# Tuning a minibinder against CO dehydrogenase/acetyl-CoA synthase subunit epsilon

Target sequence: MAAVEPWQRAEIPGPTKGFAIPKPEVAVALIRRAKRPILIVGHRASEEVLDQAKLVDYAAEVAEAGGIPVASSGSSFTELKKRGIQVSLMSAVEAAGRLVDPSWKGLNGLGPHDLALFMGLPYYVEWVILSGIKHFSNVKTMSLSRFYQPHASWSFSNLNLEEWSKSLKAIIKGLRSEK

Starting binder sequence: MLSPREKFEIYVKTALKRLKELGLINDIEEPEDDDDDEVVEEFIKKMNKFYSDITYEAIEYLKKQ

Predicted complex (target, then binder):
Amino acid sequence: MAAVEPWQRAEIPGPTKGFAIPKPEVAVALIRRAKRPILIVGHRASEEVLDQAKLVDYAAEVAEAGGIPVASSGSSFTELKKRGIQVSLMSAVEAAGRLVDPSWKGLNGLGPHDLALFMGLPYYVEWVILSGIKHFSNVKTMSLSRFYQPHASWSFSNLNLEEWSKSLKAIIKGLRSEK
Amino acid sequence: MLSPREKFEIYVKTALKRLKELGLINDIEEPEDDDDDEVVEEFIKKMNKFYSDITYEAIEYLKKQ
């Protein structure tokens, strides 16, 4: 858990910056409180390696542990499908556009999503998407990216690779231990 | 009158195009796994400046449409 983070030194005008997740248990509680979370996985999840596994492997475990439907694109979609994850082929921009549409019935048709989790996007793409969701909808977002995202509702502080893998593993463990 | 989805789509398309045109993607290389905190902070500052200079006003305009 980081006490003082580089994001506190970055200047940003306008509305509230994203709340830094102080410890993984907070993320677990937030995810469990969501009625219909969704996980959005970008193409970099299949490219990024974290503690001897691909980030997409962590995404698969988050989805499985939390029972969370997934929207994904590129080779990340293929990897998730191969693992038996129920995943919809959809870019992050398309998924986010649907999230901000109040008439969208969600990935599974069971109703709109109230929390969107993000993994595996280029920082600037995620940043633009998050700012758009923030300003044009009431959907809450959680960035599980390594670097702080000021436009998410919740975000990790900047994490080194060890801290990041430990945080993701702790979230997965927490989601599995509660049904 | 534009829907929230239409405003979002216009915003995202315009912002990403503008980032590419300004070369901000090239000038603000995403931090690598082993970059120190100062590099990460400078990257975030550049993104915050893009927000204040470009995207915030565009967002406020679109909200009124």

The target is the epsilon subunit of the CO dehydrogenase/acetyl-CoA synthase complex from Candidatus Bathyarchaeota. The site centers on two helical stretches, V93 to V100 and Y123 to F136, whose largely nonpolar surface is bordered by charged residues such as R44, E94 and R146. The 65-residue binder meets it with two helices and the loop between them.

All structures and outcomes here are computed predictions, and none has been checked by experiment. Each trial mutates the best design so far and is compared with it.

## Trial 1

Binder E41, in the second helix, rests against target P6. What does E41A do?

Prediction: Binding is expected to stay about the same, and the mutation is not kept. A41 has no lasting target contact, which suggests that touching P6 contributes little.

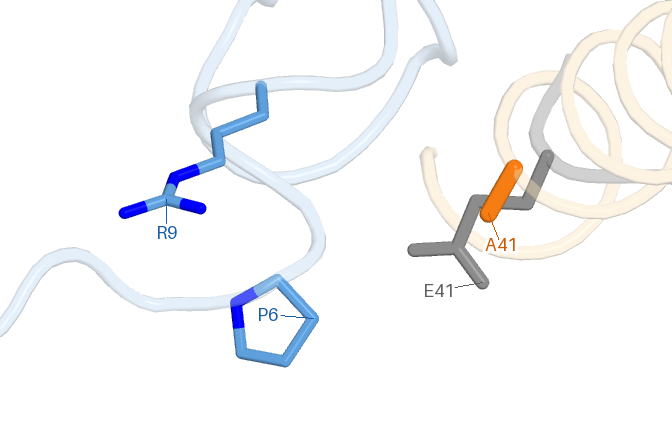
E41A near target P6 and R9, with the old side chain gray, the new one orange and target residues blue. In every panel, a dashed line is a polar contact in that particular model; the discussion ignores those that don't recur across predictions.

## Trial 2

In the binder's first helix, R5 forms a salt bridge with target E94, and K7 touches target F136. Loop residue D33 pairs with target R146. How does R5F+K7M+D33R fare?

Prediction: The variant is predicted to bind more weakly and is dropped. The binder shifts, R33 pairs with target E5, and the salt bridges to target E94, R146 and R44 disappear. Disrupted charge pairing is a likely cause.

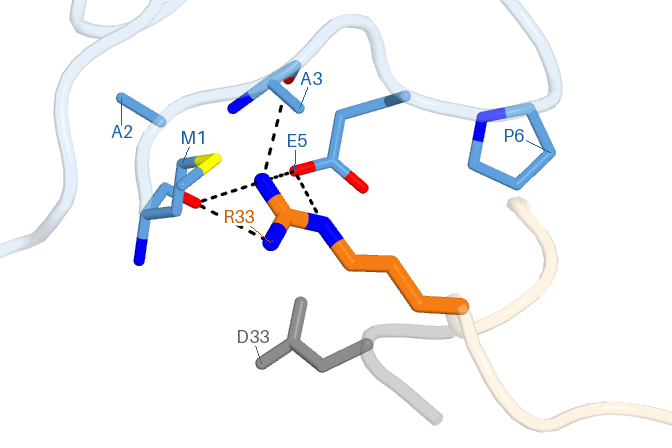
D33R with target M1, A2, A3, E5 and P6, the old binder overlaid on the new pose.

## Trial 3

Binder F50, in the second helix, lies against target W127. What happens when F50Y adds a hydroxyl?

Prediction: This design is predicted to bind more tightly, so F50Y carries forward. Y50 itself makes no stable contact, but binder N48 gains hydrogen bonds to target Y123 and W127, and binder I44 reaches target F147. The benefit may therefore be indirect.

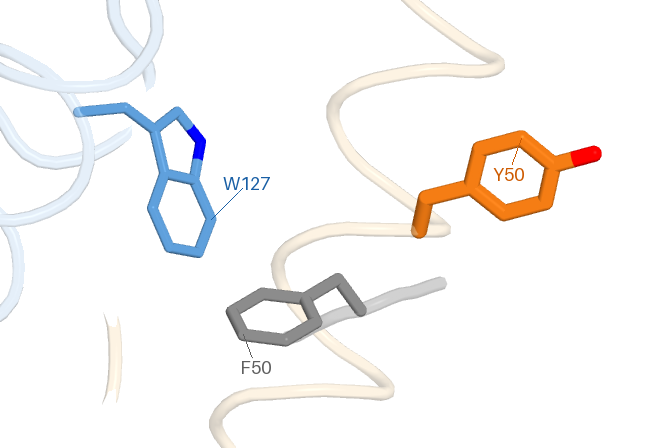
F50Y beside target W127.

## Trial 4

Binder loop residue I28 has no persistent contact. In the second helix, E41 now hydrogen-bonds to target N158, and Y51 touches target Y123, Y124 and W127. What follows from I28Y+E41A+Y51A?

Prediction: Tighter binding is predicted, and all three mutations are kept. Y28 lies along target P122, Y123 and Y124, hydrogen-bonding to R44 and the Y123 backbone. A51 still touches target Y124 and W127, while A41 only grazes N158. The new loop anchor plausibly helps, though its effect is not isolated.

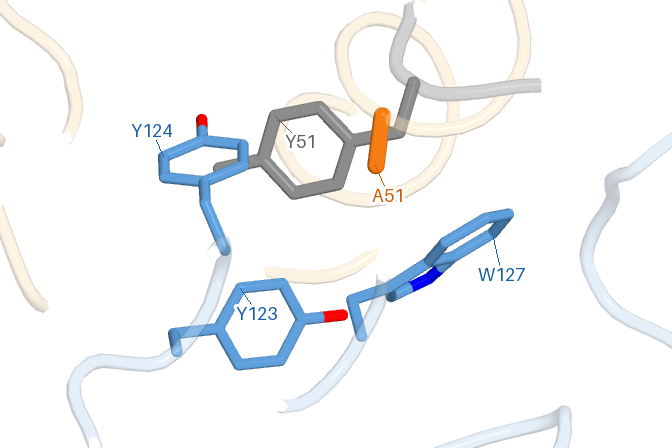
Y51A with target Y123, Y124 and W127.

## Trial 5

Binder R5 now pairs with target D101, while second-helix V40 and I44 both touch target F147. How does R5Y+V40Y+I44Q compare?

Prediction: It is predicted to bind much more weakly and is set aside. Y5 only brushes the target, Y40 keeps the same partners, and Q44 trades F147 for hydrogen bonds to target Y123 and the Y148 backbone. These may not repay the lost salt bridge and nonpolar contact.

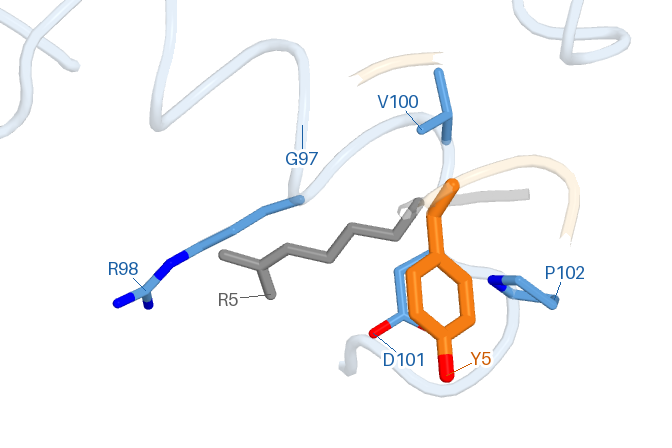
R5Y with target G97, R98, V100, D101 and P102.

## Trial 6

Along the binder's first helix, R5 pairs with target D101, F8 covers target A96, G97, V100, G132 and F136, and L16 meets target V125 and V128. What does R5M+F8W+L16A do?

Prediction: Much weaker binding is expected, so none is kept. The binder shifts, M5 touches only target G97, and A16 loses contact. W8 reaches target I129 and I133 but leaves F136. A bulkier ring and lost anchors on either side could all contribute.

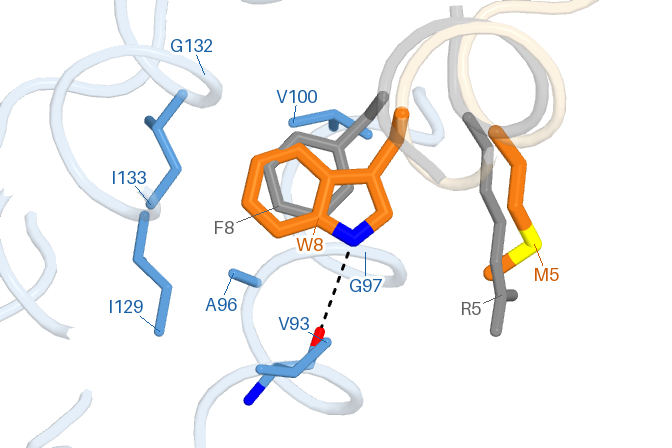
F8W and R5M with target V93, A96, G97, V100, I129, G132 and I133.

## Trial 7

Binder F8 covers the patch around target G97 and G132, D33 pairs with target R146, and N48 touches target W127. What is the effect of F8E+D33A+N48S?

Prediction: The design is predicted to bind more weakly and is discarded. E8 stays on the patch, A33 loses the salt bridge, and S48 hydrogen-bonds to target Y123. Placing a carboxylate against nonpolar surface while removing a paired one is probably costly.

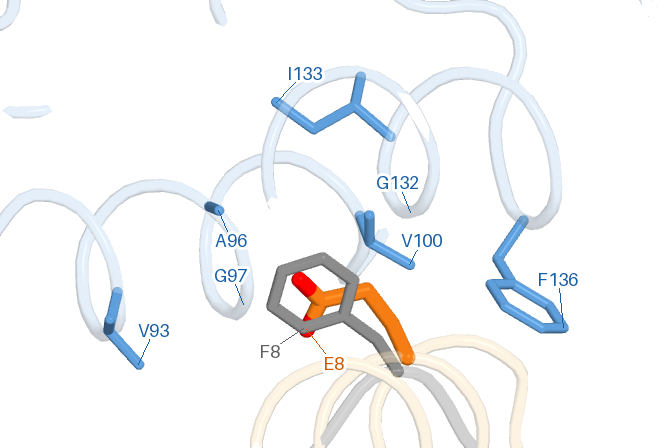
F8E with target V93, A96, G97, V100, G132, I133 and F136.

## Trial 8

Binder I44 sits against target F147. Does moving a side-chain branch with I44L matter?

Prediction: Modelled binding is weaker, so I44 stays. L44 keeps target F147 and adds Y123, but binder N26 loses its hydrogen bond to target H43 amid other rearrangements. The contacts offer no clear explanation.

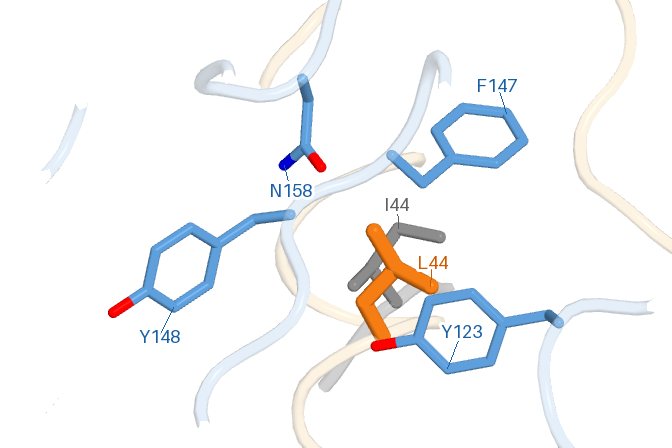
I44L with target Y123, F147, Y148 and N158.

## Trial 9

Binder F8 and Y11 both touch target G132 and F136, with Y11 also hydrogen-bonding to S131 and the V128 backbone. Loop residue L24 meets target Y124. How does F8L+Y11H+L24V fare?

Prediction: It is predicted to bind more weakly and is not retained. H11 preserves the hydrogen bonds and V24 still meets Y124, but L8 loses target G97 and F136, and H11 loses G132. Smaller side chains may cover this surface less well.

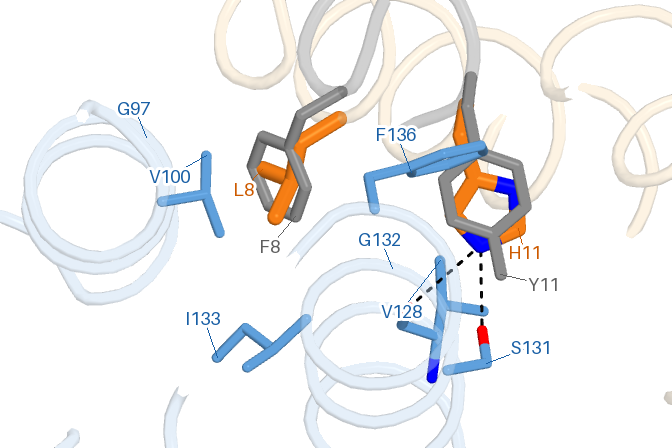
F8L and Y11H with target G97, V100, V128, S131, G132, I133 and F136.

## Trial 10

Binder L19, in the first helix, leans on target Y124. What comes of L19V?

Prediction: Binding is predicted to be much weaker, and L19 remains. V19 still touches Y124, while binder Y11 loses its contacts with target V128. Valine's shorter reach and lower helix propensity may matter, but the contacts alone do not explain so large a change.

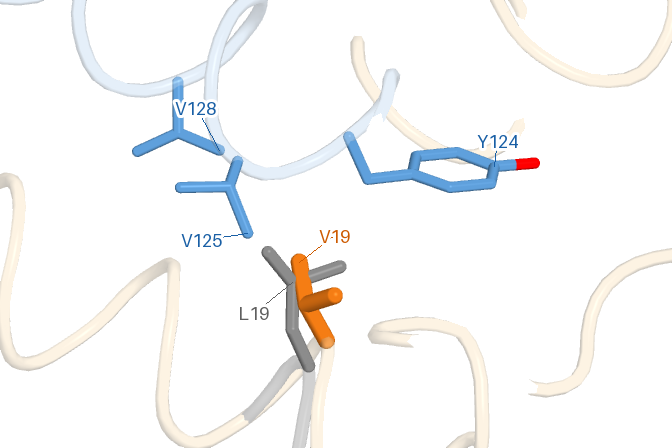
L19V with target Y124, V125 and V128.

## Trial 11

Binder loop residue E30 forms a salt bridge with target R44. What does E30G do?

Prediction: The variant is predicted to bind much more weakly, so E30 stays. G30 makes no lasting contact. The lost charge pair is a likely cause, and glycine may also loosen the loop.

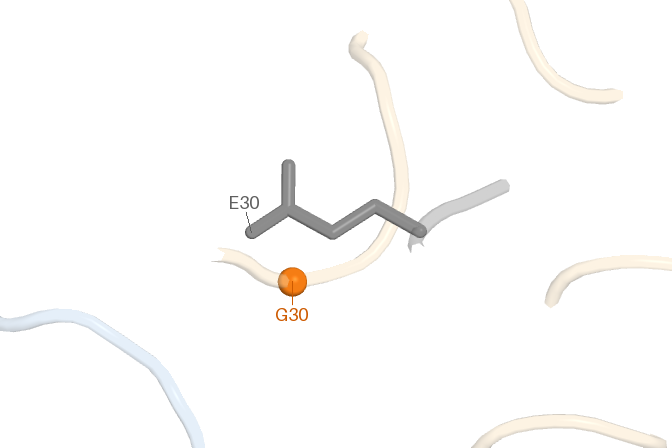
E30G, the old binder overlaid on the new pose, with no target residue near enough to draw.

## Trial 12

Binder Y11 hydrogen-bonds to target S131 and the V128 backbone. In the second helix, T55 touches target W127 and V128, and L62 touches target F136. How does Y11H+T55L+L62M compare?

Prediction: Computed binding is much weaker, and the set is dropped. H11 adds a hydrogen bond to the target G132 backbone, L55 loses V128, and M62 keeps F136. The binder shifts, suggesting a poorer overall fit that cannot be assigned to one mutation.

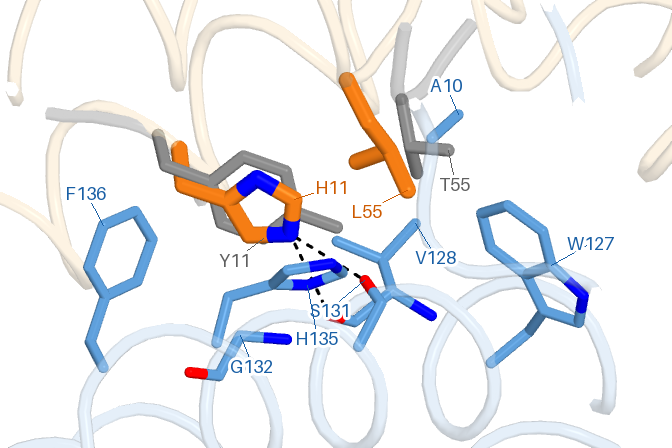
Y11H and T55L with target A10, W127, V128, S131, G132, H135 and F136.

## Trial 13

Binder F8 lies over target G97 and G132, Y50 now touches target Y124, and second-helix I59 meets target H135. What follows from F8Y+Y50M+I59H?

Prediction: The design is predicted to bind more tightly and becomes the best design so far. Y8 keeps the old ring's contacts and adds a hydrogen bond to the target V93 backbone. M50 still touches Y124, while H59 has no stable partner. The added bond is a plausible contributor, but the mutations are not tested separately.

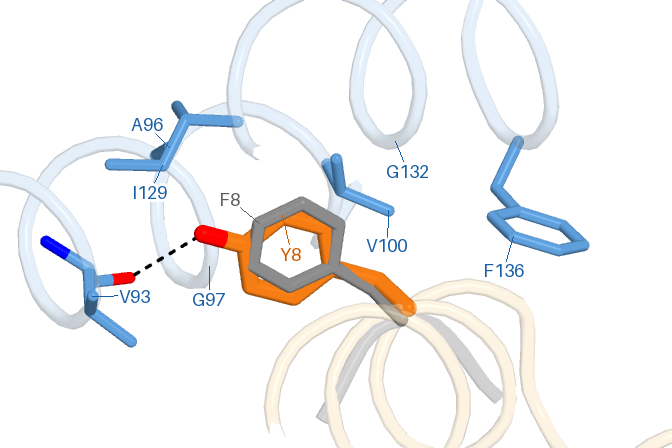
F8Y with target V93, A96, G97, V100, I129, G132 and F136.

## Trial 14

Binder R5 again pairs with target E94, L24 touches target Y124, and T55 touches target W127. What happens with R5L+L24F+T55M?

Prediction: Much weaker binding is predicted, so none carries forward. F24 keeps Y124 and M55 adds target V128, but L5 cannot form the salt bridge. Extra nonpolar bulk apparently fails to compensate and may itself disturb the fit.

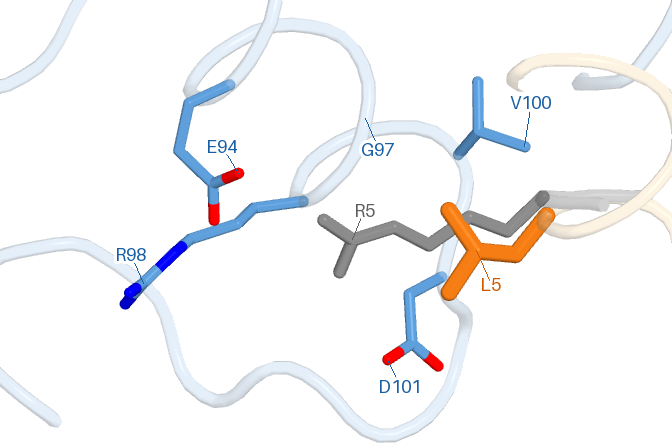
R5L with target E94, G97, R98, V100 and D101.

## Trial 15

Binder R5 pairs with target E94, second-helix S52 touches target W127, and H59 lacks a regular partner. How does R5Y+S52P+H59F fare?

Prediction: It is expected to bind much more weakly and is not kept. Y5 touches only target G97, P52 skims target E11, and F59 meets target H135. The missing salt bridge and a proline's disruption of helical hydrogen bonding are both plausible causes.

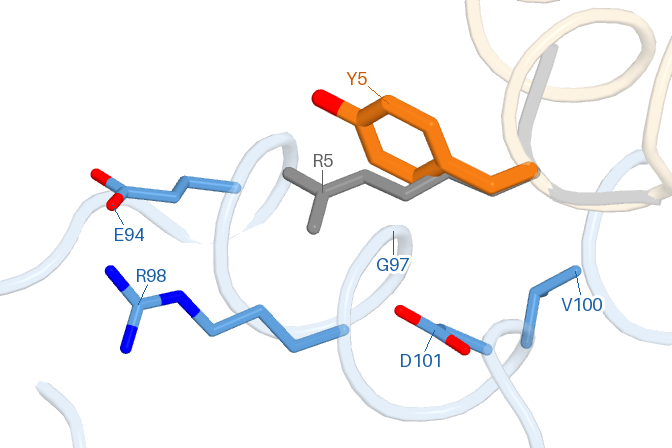
R5Y with target E94, G97, R98, V100 and D101.

## The resulting design

The best design overall comes from trial 13 and is predicted to bind much more tightly than the starting binder, from which it differs by F8Y+I28Y+E41A+F50M+Y51A+I59H.

Final binder sequence: MLSPREKYEIYVKTALKRLKELGLINDYEEPEDDDDDEVVAEFIKKMNKMASDITYEAHEYLKKQ

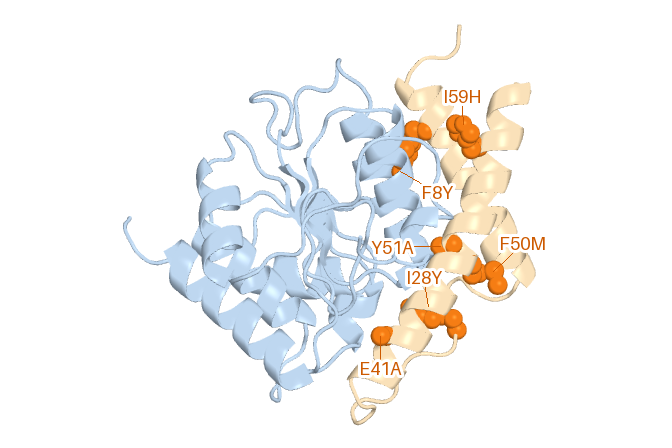
The final complex, with the target pale blue, the binder pale orange and side chains that differ from the start as orange spheres.

## What this target wants from a binder

In the binder's first helix, the predictions favor aromatic rings at positions 8 and 11, over the surface around target G97 and G132. Tyrosines there also hydrogen-bond to the target's V93 backbone and S131. Nonpolar binder V12, L16 and L19 extend the contact across target V93, V128, V125 and Y124. Arginine appears preferred at position 5, near target E94 and D101: every variant replacing it has weaker predicted binding, although each carries other mutations.

In the loop, the predictions favor tyrosine at 28, against target P122 to Y124, and acidic residues at 30 and 33, facing target R44 and R146. In the second helix, they prefer isoleucine to leucine at 44, beside target F147, and accommodate alanine at 51.

They argue against removing salt bridges, putting charge at position 8, or assuming that conservative swaps such as L19V are harmless.